Scientist: The target is UPF0235 protein TEU_07805: MGAKFLKDTKDGALLLIYVQPKAKKNGIEGVDEWRGRLKVRIQAPPVEGKANREVVKFFSKMLGADVEIVGGETSREKTLLIRGLSAEEVRKKLGL
The starting antibody Fv is: VH: QVQLQESGPGLVAPSQSLSITCTVSGFSLTDDEVNWVRQPPGKGLEWLGMIAYDGGTAYNSALKSRLSISKDNSKSQVFLKMNSLHTDDTARYYCARFDVGEPDYWGQGTTVTVSS VL: DIVLTQSPASLSASVGETVTITCRASGNIKGRLAWYQQKQGKSPQLLVYYASILEDGVPSRFSGSGSGTQYSLKINSLQPDDFGSYYCQHDYSRPLTFGGGTKLEIK

Structure prediction before any mutation:
């Protein structure tokens, strides 16, 4: 049984997040069980382009992988594609 | 628990304006976007436009000059306005929340008939 | 605007058969394609997203595939409940667009 916020695909893994902008520091806040998403604080103003670029940068660095937003570009509930990693590999890298 | 429900006028005369309200529950309009889609009788689905969590909008290119989408976050309502109606605007109108990796949510739709 | 061309426009098949519906995009949509089923009088229901991922609760006899500009939906072992209309939709760019639809009629 995998985490609800992680799913395998043929291209890698989908990671479902909920983004809180205007944070002092980027960070994973924990699992939002009600949303089934990983809650993430992002050090960027709450304008879509800036928060999105910071999300991609944060996870690319943390996971050592190519990361793309594939859903929710204009939403706080975003879906990321993590290329080249399985959902299990992503879970381990996130310390989950 | 996420629900969307459309409320519209039913019958409207040509050349007048259409106003439809989408009332949402189970999520906040400050978190997610809402899309509008219509379907003429016996025909396919046509995307009309959307309003993003921050109020930004985008519209179907062919209909842009006649469409306006707005919202009231505190009332959990999204509004669709279409001007200069033609009989070809007769359709079932839906509001929806699209998602990737989670279920889509669609309203039941409301039928609008444009006829004299 | 990205145009989605579905084929065939209509299709008749018997229970137990396998059918394939195709969706061709006018530009590369990088797998950002969904498939919807719509039964008469009902709202559309999501079947597949991101080209190949099955929505939770959708029977495994449905499968999506494709990349770039070419996508397909395959339905194995057709059931009576599968008749209705099918639409592809992309969200690669604004505006979003739907394919023209495929009516599936069970013989």
């Amino acid at each position: 049984m995998g985490a609800k916020f992680l799913k395998d695909t043929k291209d890698g893994a989908l990671l479902l997040i909920y983004v809180q902008p205007k944070a002092k520091k980027n960070g994973i806040e924990g699992v939002d069980e009600w949303r089934g998403r990983l809650k993430v604080r992002i050090q960027a103003p709450p304008v879509e382009g800036k928060a999105n670029r910071e999300v991609v940068k944060f996870f690319s660095k943390m996971l050592g992988a190519d990361v793309e937003i594939v859903g929710g570009e204009t939403s706080r509930e975003k879906t990321l594609l993590i290329r080249g990693l399985s959902a299990e590999e992503v879970r381990k890298k996130l310390g989950l | 628990q996420v629900q969307l429900q459309e409320s519209g006028p039913g019958l409207v005369a040509p050349s007048q304006s259409l106003s439809i309200t989408c009332t949402v529950s189970g999520f906040s309009l400050t978190d997610d976007e809402v899309n509008w889609v219509r379907q003429p009788p016996g025909k396919g689905l046509e995307w009309l436009g959307m309003i993003a969590y921050d109020g930004g909008t985008a519209y179907n290119s062919a209909l842009k000059s006649r469409l306006s989408i707005s919202k009231d976050n505190s009332k959990s309502q999204v509004f669709l306005k279409m001007n200069s109606l033609h009989t070809d605007d007769t359709a079932r109108y839906y509001c929806a929340r699209f998602d990737v990796g989670e279920p889509d949510y669609w309203g039941q739709g409301t039928t609008v008939t444009v006829s004299s | 605007d990205i145009v989605l061309t579905q084929s065939p426009a209509s299709l008749s098949a018997s229970v137990g058969e396998t059918v394939t519906i195709t969706c061709r995009a006018s530009g590369n949509i990088k797998g950002r394609l969904a498939w919807y089923q719509q039964k008469q009088g009902k709202s559309p229901q999501l079947l597949v997203y991101y080209a190949s991922i099955l929505e939770d609760g959708v029977p495994s006899r449905f499968s999506g595939s494709g990349s770039g500009t070419q996508y397909s939906l395959k339905i194995n072992s057709l059931q009576p409940d599968d008749f209705g209309s099918y639409y592809c939709q992309h969200d690669y760019s604004r505006p979003l667009t739907f394919g023209g639809g495929t009516k599936l009629e069970i013989k």
How does it sit?

Colleague: The structures are models, so every binding effect is a prediction, not a measurement. Numbering is sequential along each chain; binder residues carry VH or VL, and unmarked ones are the target's. The VH loops surround the stretch from Thr74 to Glu77 and reach Arg35 and Arg37. VL lies against Thr9, Leu14 and Val70.

Scientist: In the first trial, does VH D54Y with VH G101D enhance binding?

Colleague: No, predicted binding falls. VH Tyr54 gains contact with Pro46 through Glu48. VH Asp101 pairs with Arg37, but the glycine's backbone hydrogen bond to Lys7 disappears, as does VH Val100's to Thr79. Either substitution could be responsible.

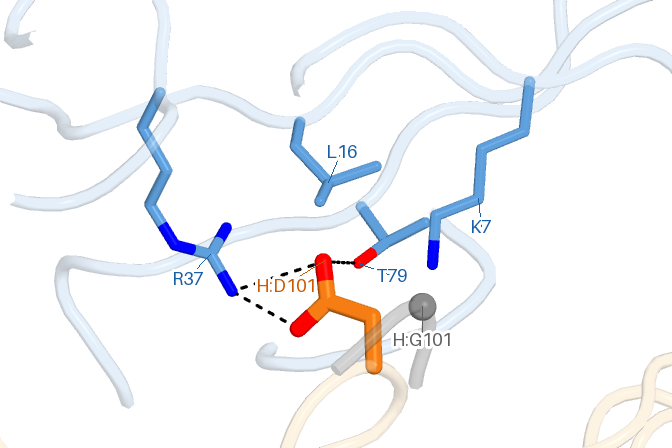
VH G101D near Lys7, Leu16 and Arg37, with the old side chain gray, the new orange and target residues blue. Only one of the repeated predictions is pictured each time, with dashes for its possible hydrogen bonds; some don't hold up in repeat predictions, and the text doesn't count them.

Scientist: Might VH D54N, in CDR-H2, be expected to bind more poorly?

Colleague: Yes, poorer binding is expected. The aspartate has no stable contact. Asparagine hydrogen-bonds to Pro46's backbone, but VL Arg94 loses Thr74, perhaps a poor trade.

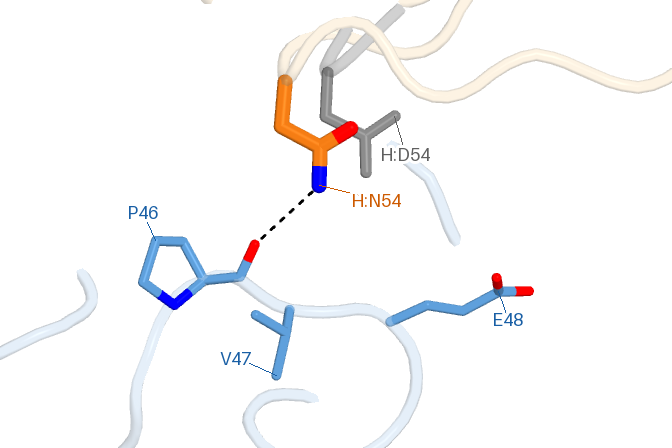
VH D54N beside Pro46, Val47 and Glu48.

Scientist: Would VH Y53N with VL Y49M outcompete the current lead?

Colleague: No, plausibly it would lose badly, and its placement is uncertain. VH Tyr53 normally covers Thr74, Ser75 and Arg76, while framework VL Tyr49 grazes Lys7 and Leu14. Both rings go together, so neither can be singled out.

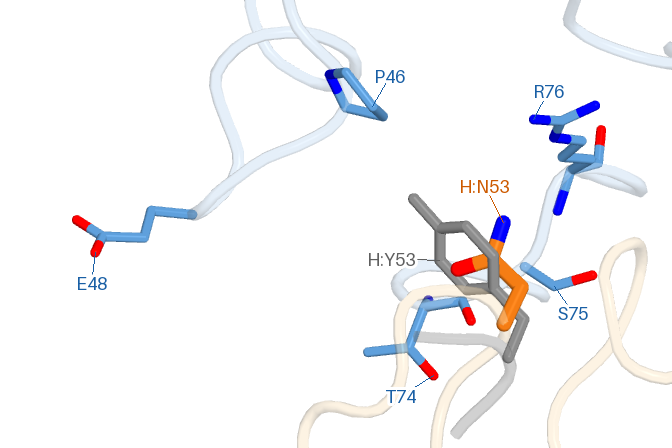
VH Y53N near Thr74, Ser75 and Arg76.

Scientist: Is binding preserved, improved or reduced following VH E33Q?

Colleague: Greatly reduced, in the prediction, with no reliable pose. This CDR-H1 glutamate hydrogen-bonds to Thr74. Glutamine is similar in size, which suggests the charged acceptor matters.

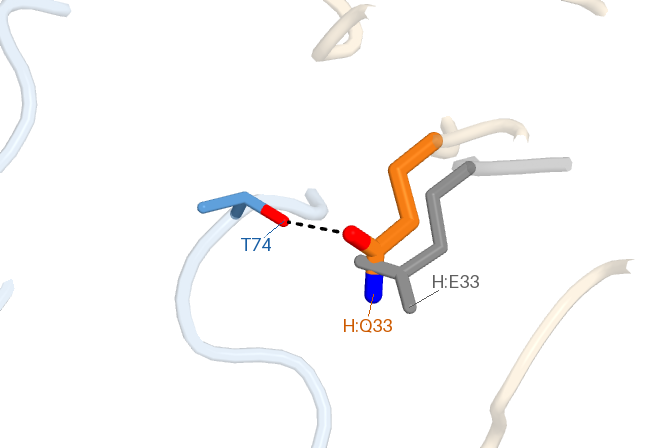
VH E33Q beside Thr74.

Scientist: Does VH Y53R enhance binding?

Colleague: No, predicted binding drops sharply, and the model cannot place the binder confidently. Flexible, charged arginine probably cannot replace a flat ring lying along Thr74 to Arg76.

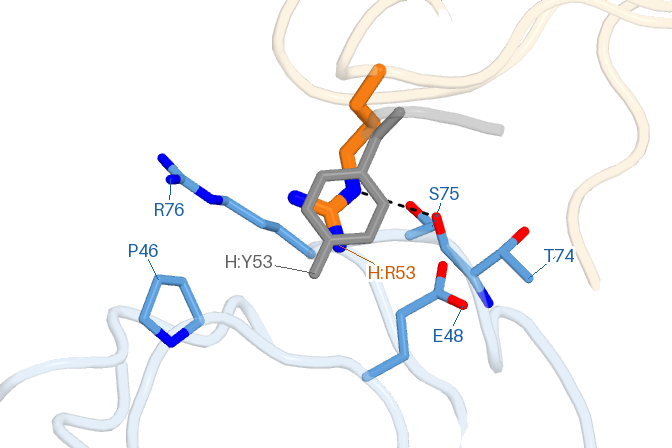
VH Y53R near Thr74, Ser75 and Arg76.

Scientist: Might VH D99Q, in CDR-H3, bind more poorly?

Colleague: No, it is predicted to bind better, and becomes the current lead. Aspartate pairs with Arg37 but sits close to acidic Glu77. Glutamine only brushes them, so relieving repulsion apparently outweighs losing the salt bridge.

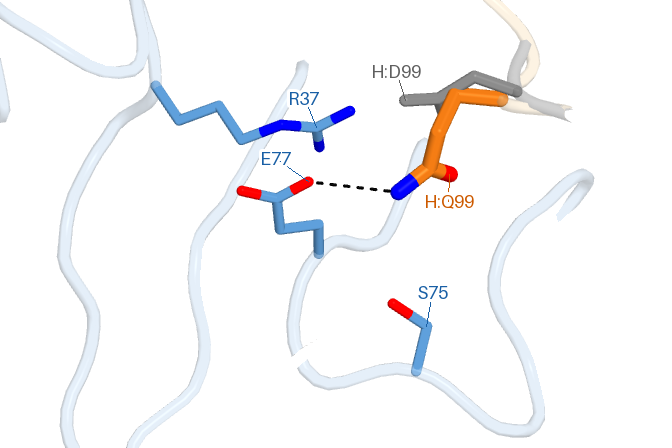
VH D99Q among Arg37, Ser75 and Glu77.

Scientist: Would VH G101N outcompete the current lead?

Colleague: No, plausibly it would lose by a wide margin, with no trustworthy pose. Glycine's backbone bonds to Lys7, and this loop may need its flexibility or small size, consistent with the earlier aspartate variant.

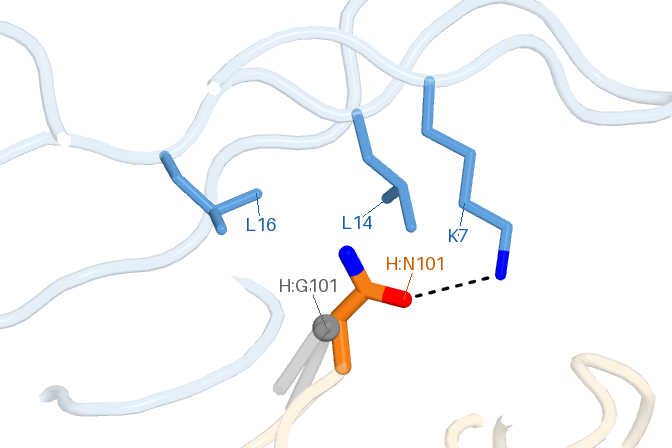
VH G101N near Lys7, Leu14 and Leu16.

Scientist: Is binding preserved, improved or reduced following VH D32N?

Colleague: Preserved, as modelled, so the lead stays. Asparagine removes a negative charge near Glu77 but gives up a hydrogen bond to Ser75. The effects may cancel.

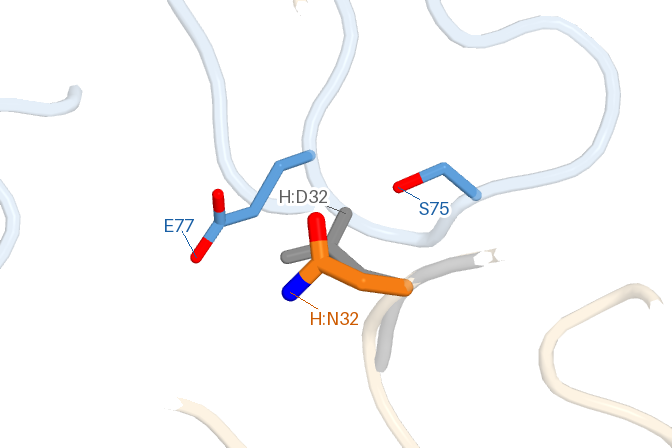
VH D32N beside Ser75 and Glu77.

Scientist: Does VL S52E with VL I53V, in CDR-L2, enhance binding?

Colleague: Yes, predicted binding improves, and both carry forward. Where serine only skims Lys10, glutamate rests against Thr9 and Lys10 and bonds to the latter's backbone. Valine surrenders isoleucine's packing against Thr9 and Leu14, while VL Tyr50 gains a hydrogen bond to Asp11. The credit belongs to the pair.

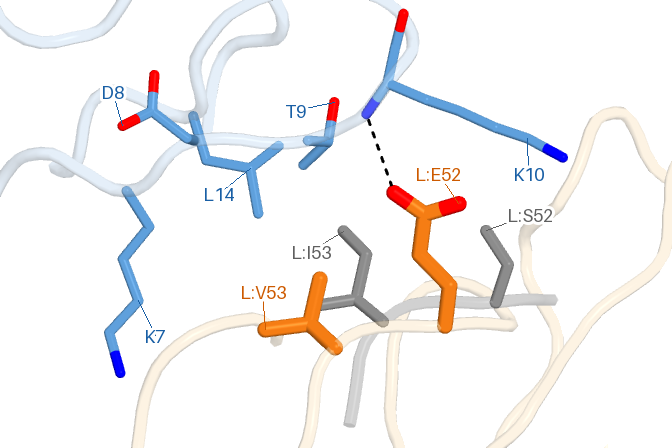
VL S52E and VL I53V near Thr9, Lys10 and Leu14.

Scientist: Might VH V100I bind more poorly?

Colleague: Yes, poorer binding is expected. Isoleucine keeps valine's contacts with Gly71 and Thr79 and adds a backbone bond to Arg37. However, hydrogen bonds from VH Gln99 to Ser75 and VL Tyr49 to Lys7 vanish. The extra bulk may displace its neighbours.

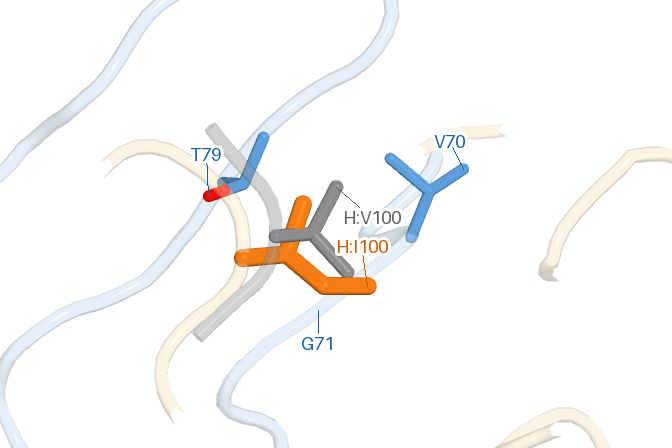
VH V100I beside Val70, Gly71 and Thr79.

Scientist: Would VH Y53S with VL Y49E outcompete the current lead?

Colleague: No, plausibly it would lose heavily. Serine hydrogen-bonds to Thr74's backbone but lacks the ring's broad contact. Glutamate loses tyrosine's bond to Lys7, and VH Thr30 releases Arg76. Lost aromatic packing fits the earlier results, though the two substitutions are confounded.

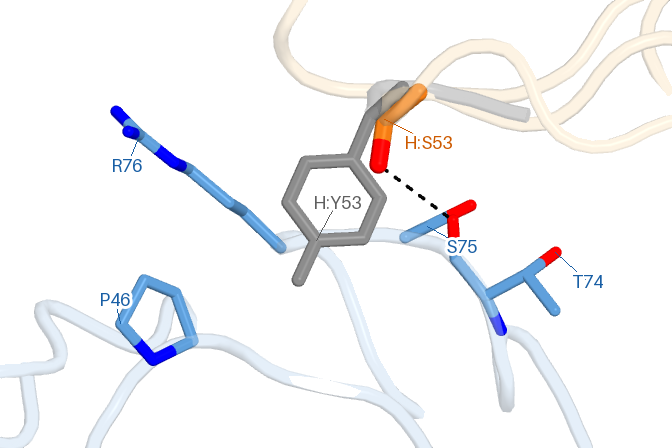
VH Y53S near Thr74, Ser75 and Arg76.

Scientist: Is binding preserved, improved or reduced following VH E102D with VL G31S?

Colleague: Improved, by prediction, and both join the lead. The shorter acid still pairs with Arg37 and remains near Glu77. Serine hydrogen-bonds to Lys10, where glycine has no lasting contact. Either substitution could supply the gain.

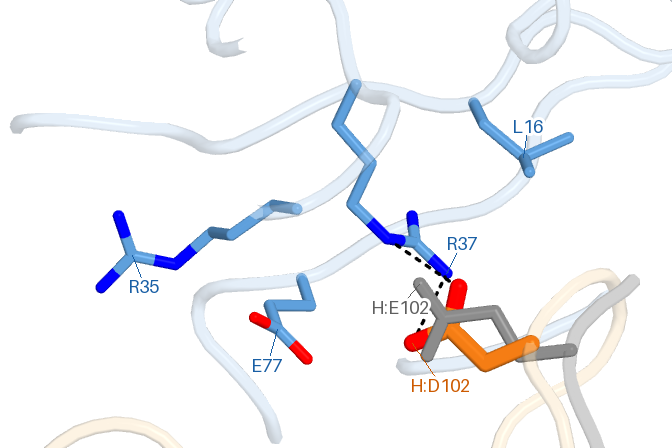
VH E102D near Arg35, Arg37 and Glu77.

Scientist: Does VH V100I enhance binding in this new background?

Colleague: No, predicted binding falls again. Isoleucine holds Thr79 but loses the Gly71 contact and the backbone bond valine now makes to Arg37. The spot seems sized for valine.

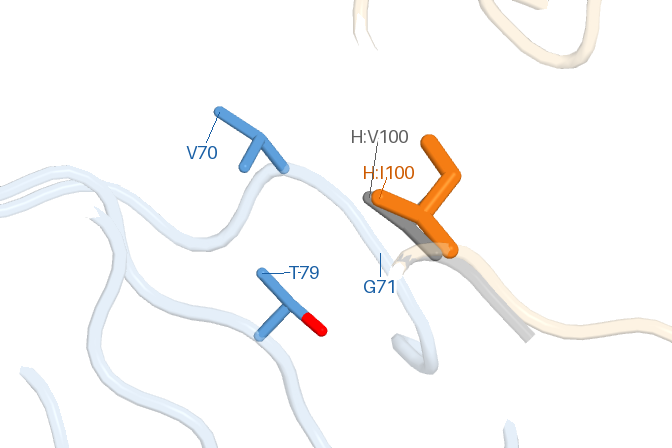
VH V100I in the updated lead, beside Val70, Gly71 and Thr79.

Scientist: Might VL Y49I with VL E52I bind more poorly?

Colleague: Yes, much poorer binding is expected. VL Ile49 scarcely reaches Leu14, which tyrosine lies against, and VL Ile52 drops glutamate's contacts with Thr9 and Lys10. Bonds from VL Ser31 to Lys10 and VL Tyr50 to Asp11 also go. This polar loop seems ill suited to a hydrocarbon partner, though neither substitution is isolated.

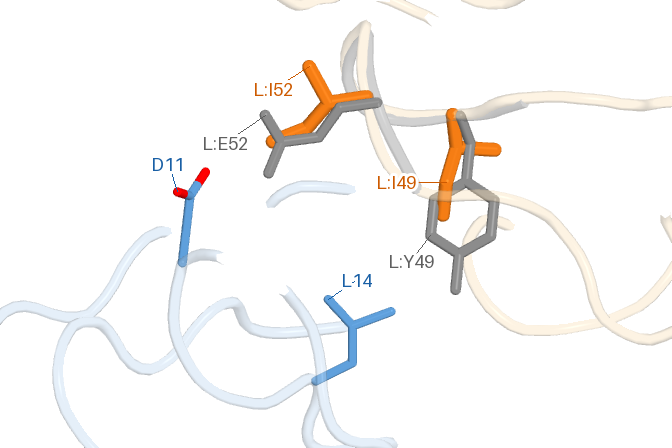
VL Y49I and VL E52I near Asp11 and Leu14, with the old binder laid onto the new pose.

Scientist: Would VH D31L outcompete the current lead?

Colleague: No, plausibly it would lose. Leucine keeps the backbone bonds to Ser75 and Arg76 and still touches Tyr18. It forfeits salt bridges to Arg35 and Arg76 and the hydrogen bond to Tyr18, so this basic patch apparently wants an acid.

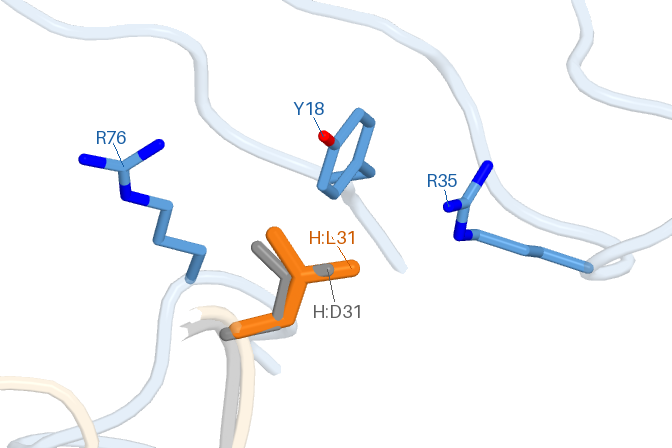
VH D31L among Tyr18, Arg35 and Arg76.

Scientist: Is binding preserved, improved or reduced following VL R32K, in CDR-L1?

Colleague: Sharply reduced, as modelled. Lysine keeps the Glu73 salt bridge and Val70 packing, and even pairs with Glu68, but loses the hydrogen bond to Val70's backbone. Arginine's branched tip seems to supply geometry that charge alone cannot.

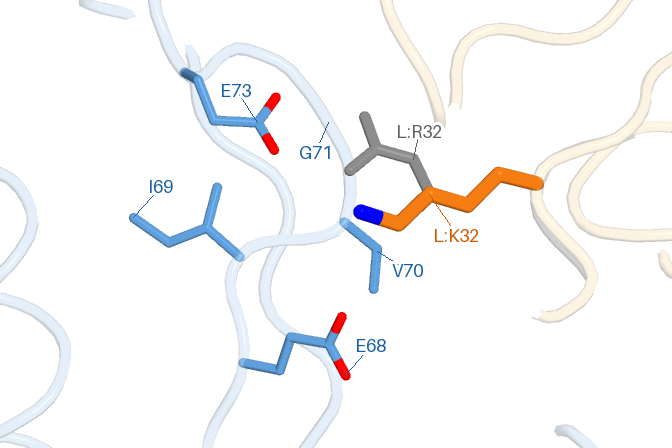
VL R32K near Glu68, Val70 and Glu73.

Scientist: Does VH Q99L with VL S31G enhance binding?

Colleague: No, predicted binding is about the same, and the lead stays. Leucine trades the Ser75 hydrogen bond for contact with Glu77. Glycine loses the bond to Lys10, which VL Gly66's backbone now reaches. Both side-chain bonds may be dispensable, or other contacts compensate.

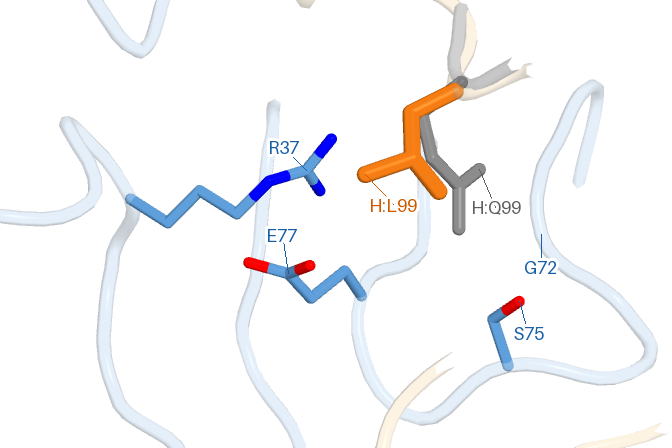
VH Q99L near Arg37, Ser75 and Glu77.

Scientist: Might VH D104S, in CDR-H3, bind more poorly?

Colleague: No, it is predicted to bind better, and is kept. Neither residue makes a lasting target contact. VL Tyr50 gains Leu14 and VL Val53 gains Lys7, but the contacts do not explain how this substitution helps.

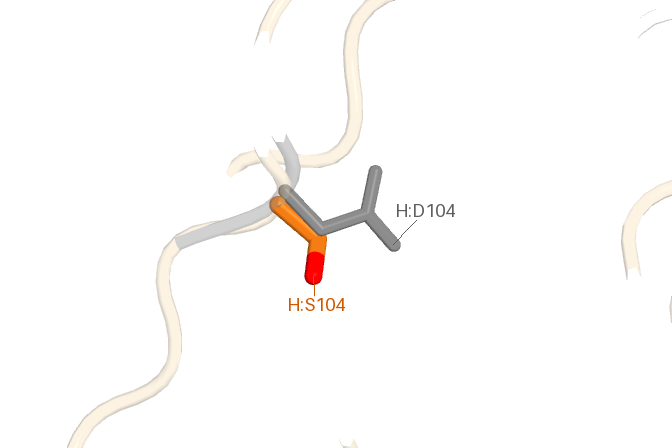
VH D104S, with no target residue close enough to draw.

Scientist: Which design is best overall?

Colleague: That one, combining VH D99Q, E102D and D104S with VL G31S, S52E and I53V. It is predicted to bind far better than the start, with a confidently modelled interface.
Its sequence is: VH: QVQLQESGPGLVAPSQSLSITCTVSGFSLTDDEVNWVRQPPGKGLEWLGMIAYDGGTAYNSALKSRLSISKDNSKSQVFLKMNSLHTDDTARYYCARFQVGDPSYWGQGTTVTVSS VL: DIVLTQSPASLSASVGETVTITCRASGNIKSRLAWYQQKQGKSPQLLVYYAEVLEDGVPSRFSGSGSGTQYSLKINSLQPDDFGSYYCQHDYSRPLTFGGGTKLEIK

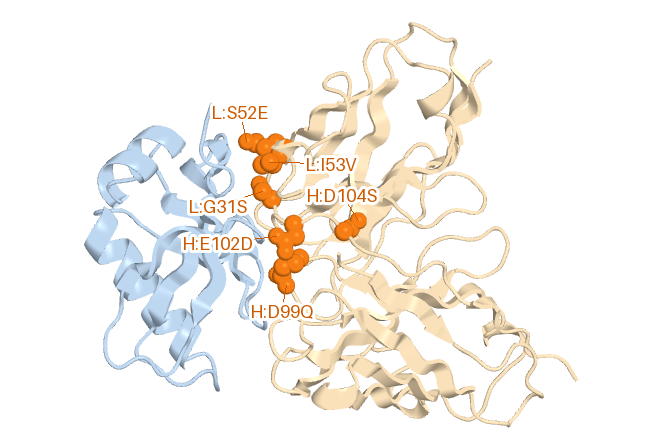
The final complex, with the target pale blue, the binder pale orange and side chains that differ from the start as orange spheres.

Scientist: What does this target want from a binder?

Colleague: The predictions favor acids at VH Asp31, facing Arg35 and Arg76, and VH Glu33, facing Thr74, with the ring of VH Tyr53 along Thr74 to Arg76. In CDR-H3 they favor a neutral residue at 99 near Glu77, valine at 100, glycine at 101, an acid at 102 for Arg37, and serine at 104. VL Arg32 should hold Val70 and Glu73. With evidence only from paired substitutions, they also favor VL Tyr49 against Leu14 and VL Glu52 beside Lys10.

They argue against removing those tyrosines, neutralizing VH Asp31 or Glu33, enlarging VH Val100 or Gly101, and trading backbone hydrogen bonds for extra salt bridges.